Swapping residues in a nanobody against a fish protein

One tyrosine, set in a helix of the target, meets all three CDR loops of the starting nanobody. The target is the scavenger receptor cysteine-rich domain-containing group B-like protein from Otophysi, or possibly one domain of it. All structures and binding outcomes here are computed predictions, not laboratory measurements.

Target sequence: MGVPKVKFMLNGKEKSVNEIFDALDETYGDKLPIGSRLKEFYDRKQMPGETIRSYAYDLQEKLSIIQSREPSRVPDPDGVLKEQLVLGLKDDSLRREMKMRVKAEKDLTFIQLMQEAIT

Starting nanobody: QVQLQESGGGLVQPGGSLRLSCSASGSTFGIPLMGWYRQALGKQRELVANITFGGRTKYIDSVKGRFTISRDNAKNMVYLQMNSLKPEDTAVYFCNAIQFFSGTTGKAIEYWGQGTQVTVSS

Predicted structure:
């Protein structure tokens, strides 16, 4: 029957993270200059009381907007994202541990790194 | 596989209030972005509001000051409090969730609920 086809077509549609945030940025009309967005991204650190997951997803959002608008400004975005996550971790021993983890495993995804830092 | 279930729609008079709820299940990593969209008869689906995992919210201009999006990460719930409702708010309202699987160039999967009807009529 047609109902299961409609349900499947409405759910699970694949997009890139960049496409998601690009569409949202256009909807809200945010016009910050790219230099200001770069500063916001590179200055971002885990705040007191902030969970690693909240910090990580904010980094991802910030970089995704930059990447969708001017990809040449960050030529290795997923590598940069992982490096920035580690650099801004609040706990010193966790930061050192995760720095070695990223160096040892080049294929570790950002989400996998985030999850390892949480555990 | 994220599954979304909306509730809270109904018929209300102009100036009235409704609270929509959406429960999300099936996410292992938490859901980084959730939101509400609406579709009026004969029109395209439009964003109403979204909210990030950390609680940052954005609204379209036509609902600012009247609608409030919120979420409870422990319960995997997102809510839309709709106050001062107008006939132009009449639409089917859809819960939206976006799961991330990698970095900025990586895959994101968008999930939709079945929708809940909101009708504002005298």
């Amino acid at each position: 029957m047609g109902v299961p086809k409609v349900k499947f077509m409405l759910n699970g549609k694949e997009k890139s993270v960049n496409e998601i945030f690009d569409a949202l940025d256009e909807t809200y009309g945010d016009k910050l200059p790219i230099g200001s967005r770069l500063k916001e991204f590179y200055d971002r650190k885990q705040m007191p009381g902030e969970t690693i997951r909240s910090y990580a997803y904010d980094l991802q959002e910030k970089l995704s907007i930059i990447q969708s608008r001017e990809p040449s400004r960050v030529p290795d975005p997923d590598g940069v994202l992982k490096e920035q996550l580690v650099l801004g971790l609040k706990d010193d021993s966790l930061r050192r541990e995760m720095k070695m983890r990223v160096k040892a495993e080049k294929d570790l995804t950002f989400i996998q790194l985030m999850q390892e830092a949480i555990t | 596989q994220v599954q979304l279930q909306e509730s809270g729609g109904g018929l209300v008079q102009p100036g009235g209030s409704l609270r929509l709820s959406c429960s999300a299940s099936g996410s292992t990593f938490g859901i980084p972005l959730m939101g509400w969209y609406r579709q009026a008869l004969g029109k395209q689906r439009e964003l109403v509001a979204n909210i990030t995992f950390g609680g940052r919210t954005k609204y379209i201009d036509s609902v600012k000051g009247r609608f409030t999006i919120s979420r409870d990460n422990a319960k995997n719930m997102v809510y839309l409090q709709m106050n001062s409702l107008k006939p132009e708010d009449t639409a089917v309202y859809f819960c939206n969730a976006i799961q991330f699987f990698s970095g900025t160039t990586g895959k994101a999967i968008e999930y939709w609920g079945q929708g809940t009807q909101v009708t504002v009529s005298s």

Numbering runs sequentially along each chain rather than by an antibody scheme. The tyrosine is target Y57. Binder CDR2 also reaches target Y28, while CDR3 pairs its backbone with the target's from G12 to V17. Each variant is compared with the baseline, the best design so far, and every swap is in the binder.

1. With F53L in CDR2 and Y111R in CDR3, predicted affinity falls sharply. In the baseline, binder F53 rests against target R53, S54 and Y57, and binder Y111 lies over target G12. The variant cannot be placed reliably, so the cost of losing either ring is unknown.

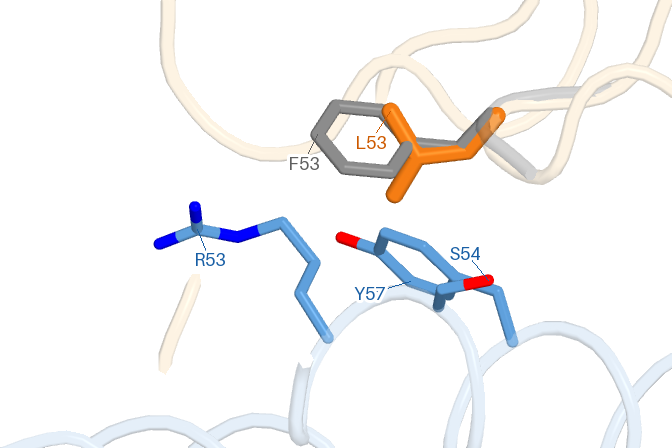
F53L laid onto the baseline pose, with the old side chain gray, the new one orange and target R53, S54 and Y57 blue. In every panel, a dashed line is a polar contact in that particular model; some don't hold up in repeat predictions, and the text doesn't count them.

2. P32A in CDR1 and S102R in CDR3 send computed binding far down. Binder P32 normally sits against target Y57, and binder S102 shares a backbone hydrogen bond with target Q60. Lost proline rigidity or arginine's bulk and charge could be responsible, but no dependable complex emerges to tell.

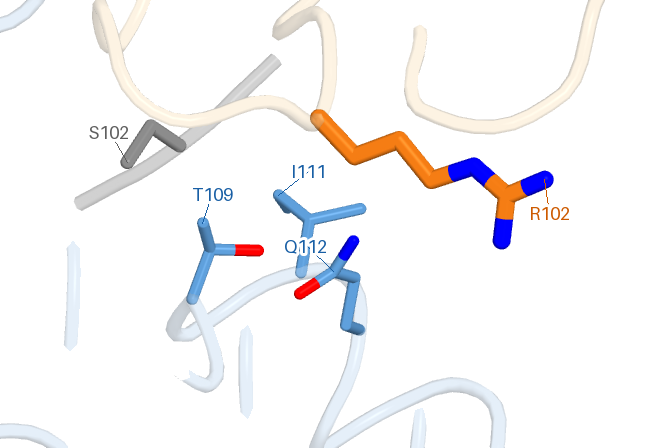
S102R laid onto the baseline pose, with target T109, I111 and Q112.

3. For I31L in CDR1 with G106S in CDR3, the predicted effect is positive. Binder L31 grazes target Y57, where isoleucine had no steady contact, and binder S106 keeps the backbone pairing with target V17. Binder F100, S102 and T105 gain contacts with target I111, T109 and F110 respectively, while binder F29 lets go of target Y57 and I111. Serine may steady CDR3, though neither swap is tested alone. Both enter the baseline.

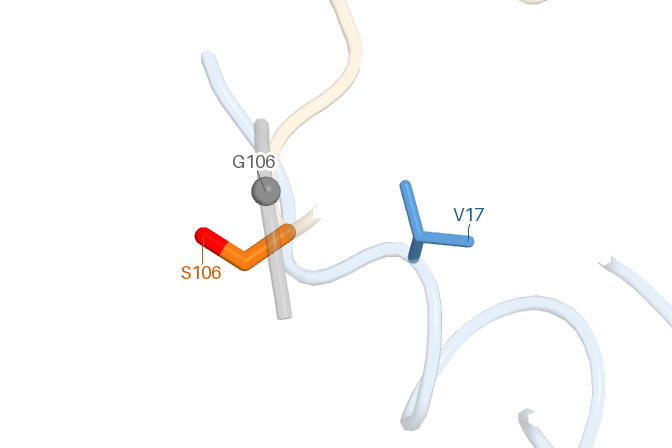
G106S beside target V17.

4. F53W in CDR2 makes predicted affinity fall steeply. Tryptophan touches target R53, S54 and Y57 just as phenylalanine does, and binder F29 regains its lost contacts. The contacts do not explain the drop, though the larger ring may fit poorly against this helix.

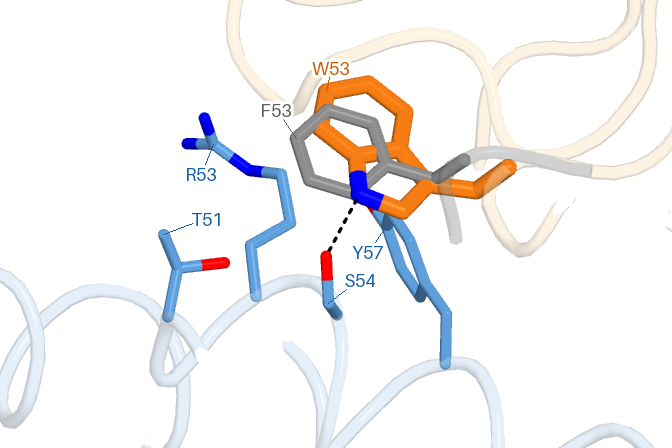
F53W with target T51, R53, S54 and Y57.

5. After G54A in CDR2, computed binding goes down. Either residue only brushes target S54, and binder F29 regains a backbone hydrogen bond with target Y57. With no contact lost, one possible cause is that the loop needs glycine's backbone freedom.

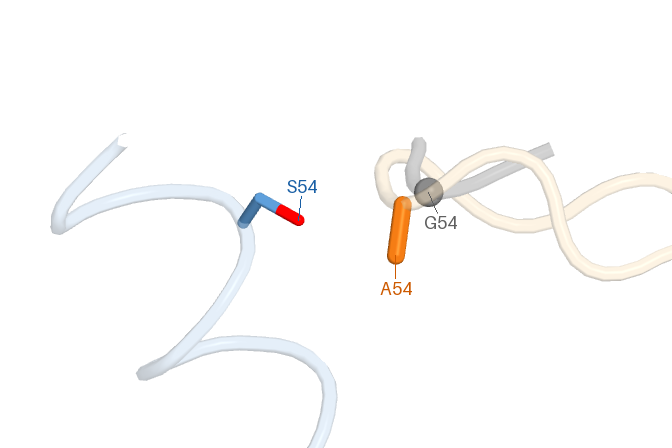
G54A beside target S54.

6. S106D in CDR3 has a strongly negative predicted effect. The backbone pairing with target V17 survives, and binder I60 gains contact with target Y28. Since glycine and serine make the same pairing, the penalty plausibly comes from aspartate's side chain, whose charge is costly to shield from water.

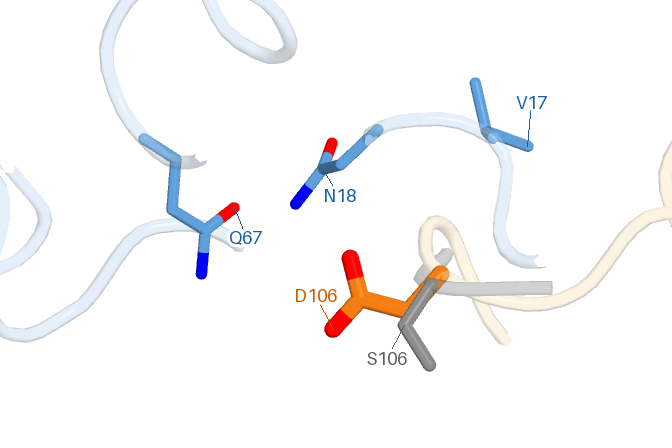
S106D with target V17, N18 and Q67.

7. When F53V in CDR2 joins G103E in CDR3, predicted affinity falls a long way. Valine removes the ring that lies against target R53, S54 and Y57, and glutamate adds bulk and charge where glycine skims target T109 and Q112. The modelled complex is too uncertain to separate these effects.

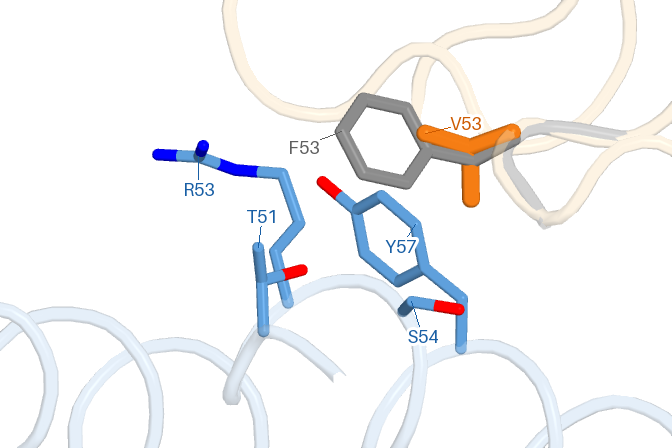
F53V laid onto the baseline pose, with target T51, R53, S54 and Y57.

8. With N50T in CDR2, computed binding goes up substantially. The baseline's asparagine leans on target L24, whereas threonine nestles against target Y28 and hydrogen-bonds with it. Binder K58 also gains a salt bridge with target D30. Threonine's compact, branched side chain may seat this part of CDR2 more snugly. The swap is carried forward.

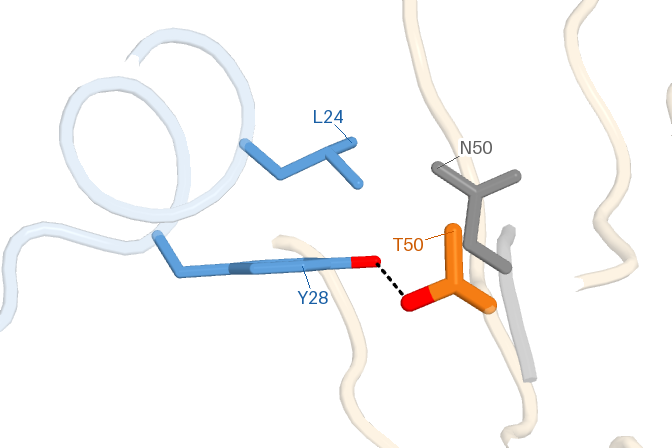
N50T with target L24 and Y28.

9. L31V in CDR1 and F101Y in CDR3 together have a large negative predicted effect. The new hydroxyl adds a hydrogen bond with target E14, but valine loses the light touch on target Y57. Although binder F29 and L33 gain contacts, CDR3 loses links to target I111, T109 and D78. A new hydrogen bond apparently need not repay disturbance elsewhere.

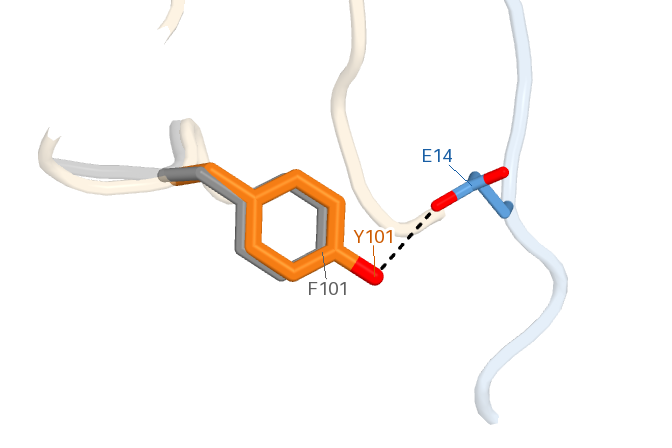
F101Y beside target E14.

10. G30I in CDR1 plus E110D in CDR3 drives computed binding sharply down. In the baseline, binder G30 has a backbone hydrogen bond with target Y57, while binder E110 pairs with the backbone of target K13 and forms a salt bridge with target K15. Isoleucine may crowd its loop, or the shorter aspartate may reach poorly, but no reliable structure is available to check.

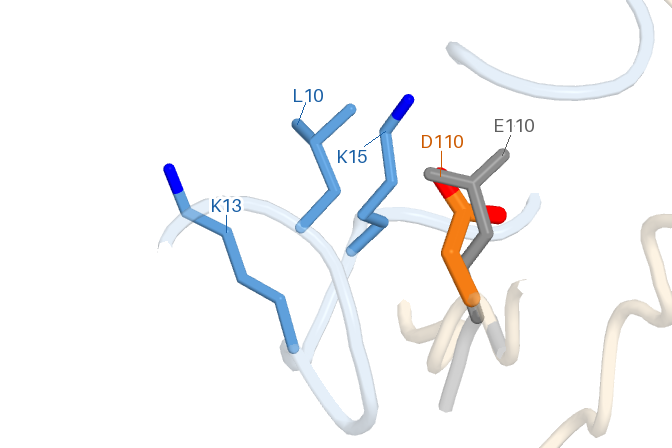
E110D laid onto the baseline pose, with target L10, K13 and K15.

11. With F29L in CDR1 and the reversal T50N in CDR2, predicted affinity falls. Leucine keeps contact with target Q115 and adds backbone hydrogen bonds with target R53 and Y57, while binder G30 loses its own. Undoing the threonine is a likely cause. Yet asparagine here makes the same contacts with target Y28, so those alone cannot explain threonine's advantage.

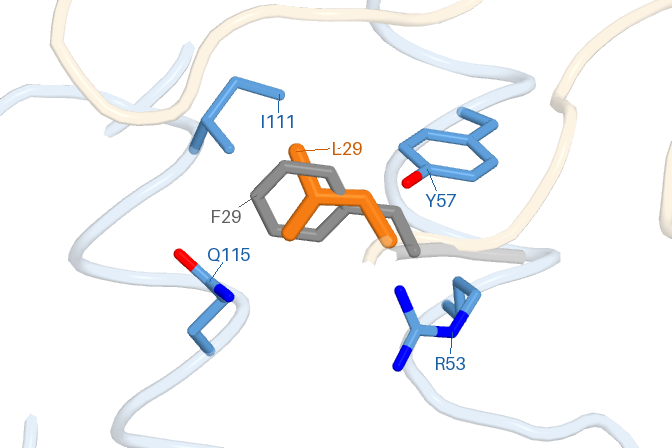
F29L with target R53, Y57, I111 and Q115.

12. S102N and S106A, both in CDR3, give a strongly negative predicted effect. Alanine preserves the pairing with target V17, but asparagine loses the backbone hydrogen bond with target T109, only skimming it and target I111. CDR1 contacts shift as well. Either serine could be the important one.

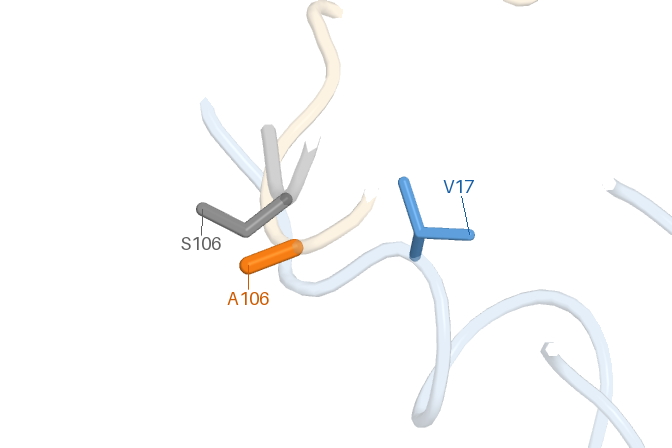
S106A beside target V17.

13. With F29E in CDR1 and F53H in CDR2, predicted affinity rises. Glutamate trades contact with target Q115 for a salt bridge with target R53. Histidine still lies against target R53 and Y57 and adds a hydrogen bond with target S54. Both seem suited to this polar stretch of helix, although their shares cannot be separated. The pair joins the baseline.

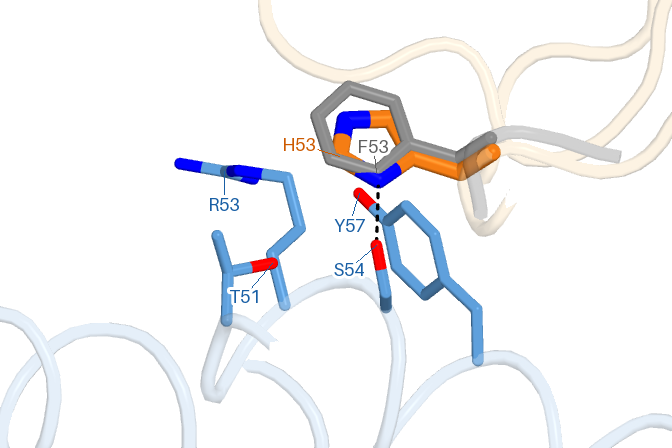
F53H with target T51, R53, S54 and Y57.

14. T105S in CDR3 leaves computed binding essentially unchanged. The backbone hydrogen bond with target Q60 remains, while contact with target F110 gives way to a hydrogen bond with target D78. The exchange looks roughly even, and the baseline keeps threonine.

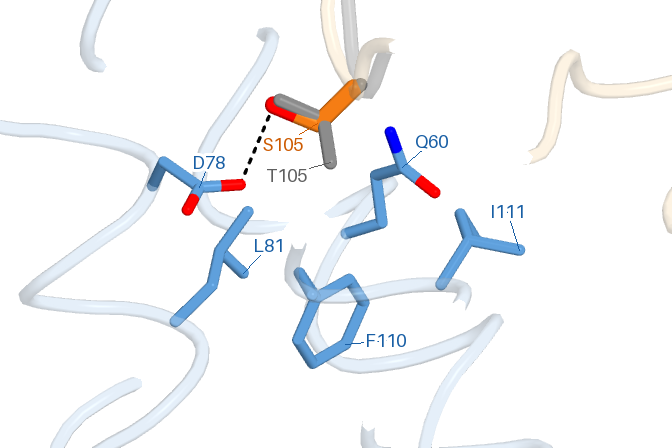
T105S with target Q60, D78, L81, F110 and I111.

15. After K58D in CDR2 and I98L in CDR3, predicted affinity falls heavily. Binder K58 ordinarily holds target Y28 and pairs with target D30, while binder I98 meets target I20. Aspartate would put like charges together, and leucine reshapes a hydrophobic contact. Both explanations are tentative, because the variant's placement is uncertain.

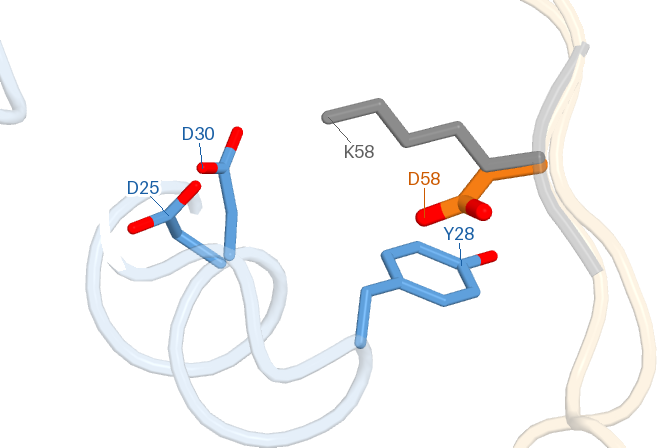
K58D laid onto the baseline pose, with target D25, Y28 and D30.

16. For E29Y in CDR1, the predicted effect is negative. Tyrosine touches target R53 but cannot form the salt bridge. Some contacts appear elsewhere, yet binder G30 and F100 both lose their hold on target Y57. This lone swap suggests that the target's arginine is better served by an opposite charge than by a ring.

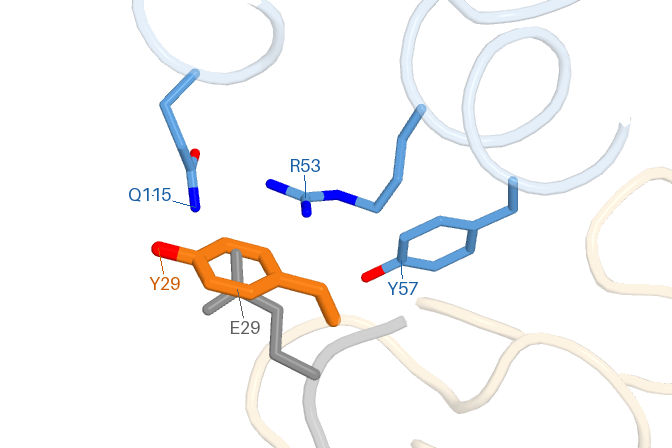
E29Y with target R53, Y57 and Q115.

17. S102L in CDR3 takes computed binding far down. Leucine gains a hydrophobic contact with target I111 but gives up the backbone hydrogen bond with target T109. A small residue may be needed for the loop to approach closely, which also fits the variants carrying arginine or asparagine here.

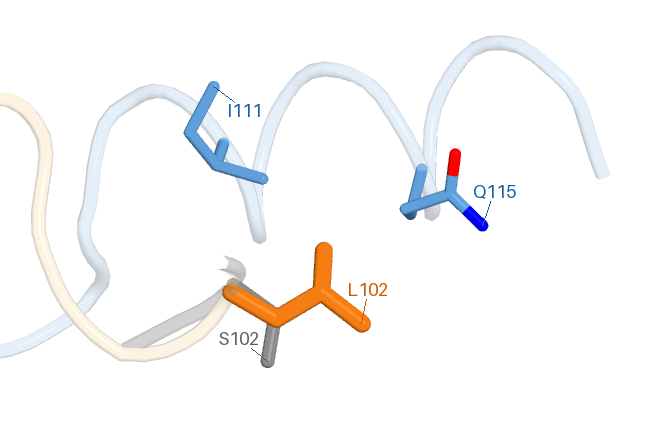
S102L with target I111 and Q115.

18. With T50I and Y59E, both in CDR2, predicted affinity falls sharply. Isoleucine keeps threonine's branching but lacks a hydroxyl to offer target Y28, and glutamate puts a charge where binder Y59 lightly touches that same residue. The variant finds no trustworthy position on the target, and either swap could be responsible.

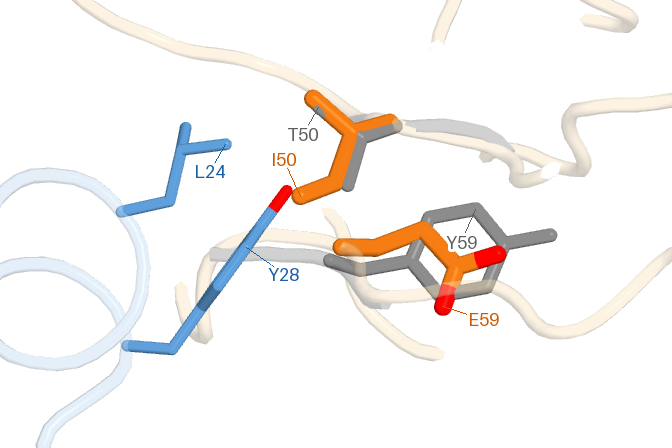
T50I and Y59E laid onto the baseline pose, with target L24 and Y28.

The best design overall is variant 13, which carries F29E, I31L, N50T, F53H and G106S. Its predicted binding is far better than the starting nanobody's, and its interface is modelled with confidence.

Final nanobody: QVQLQESGGGLVQPGGSLRLSCSASGSTEGLPLMGWYRQALGKQRELVATITHGGRTKYIDSVKGRFTISRDNAKNMVYLQMNSLKPEDTAVYFCNAIQFFSGTTSKAIEYWGQGTQVTVSS

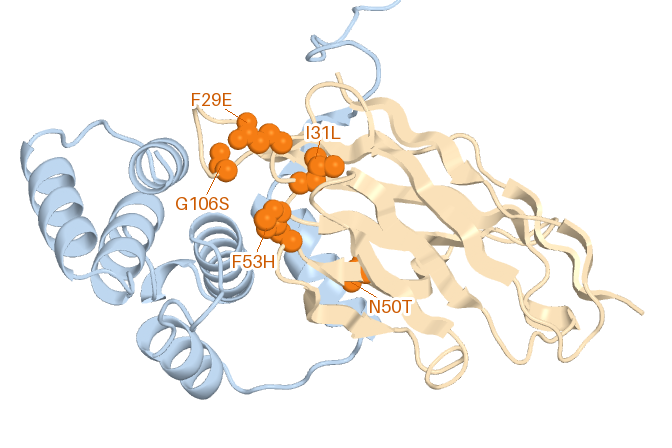
The final complex, with the target pale blue, the binder pale orange and side chains that differ from the start as orange spheres.

Around target Y28, the predictions favor threonine at binder position 50, the only swap to improve computed binding on its own, with lysine at 58 facing target D30. Along the helix bearing target R53, S54 and Y57, they favor glutamate at binder position 29 and a modest ring at 53, with histidine offering a hydrogen bond as well. Binder G30 and P32 meet target Y57, on either side of the retained L31. Binder R56, never varied, forms salt bridges with target D58 and E61.

In CDR3, the favored design pairs binder S106, A108 and E110 with the target's strand, while binder K107 and E110 match the charges of target E14 and K15. Binder I98 and the untested F100 supply hydrophobic contact, and a small serine at 102 lies by target T109. Binder position 105 accepts threonine or serine.

The predictions argue against tryptophan at binder position 53, alanine at 54, leucine at 102 and aspartate at 106. Less directly, since the swaps come in pairs, they also disfavor aliphatic residues at 50 or 53 and a reversed charge at 58. Overall, they favor matched charges and compact polar side chains that leave the backbone hydrogen bonds intact.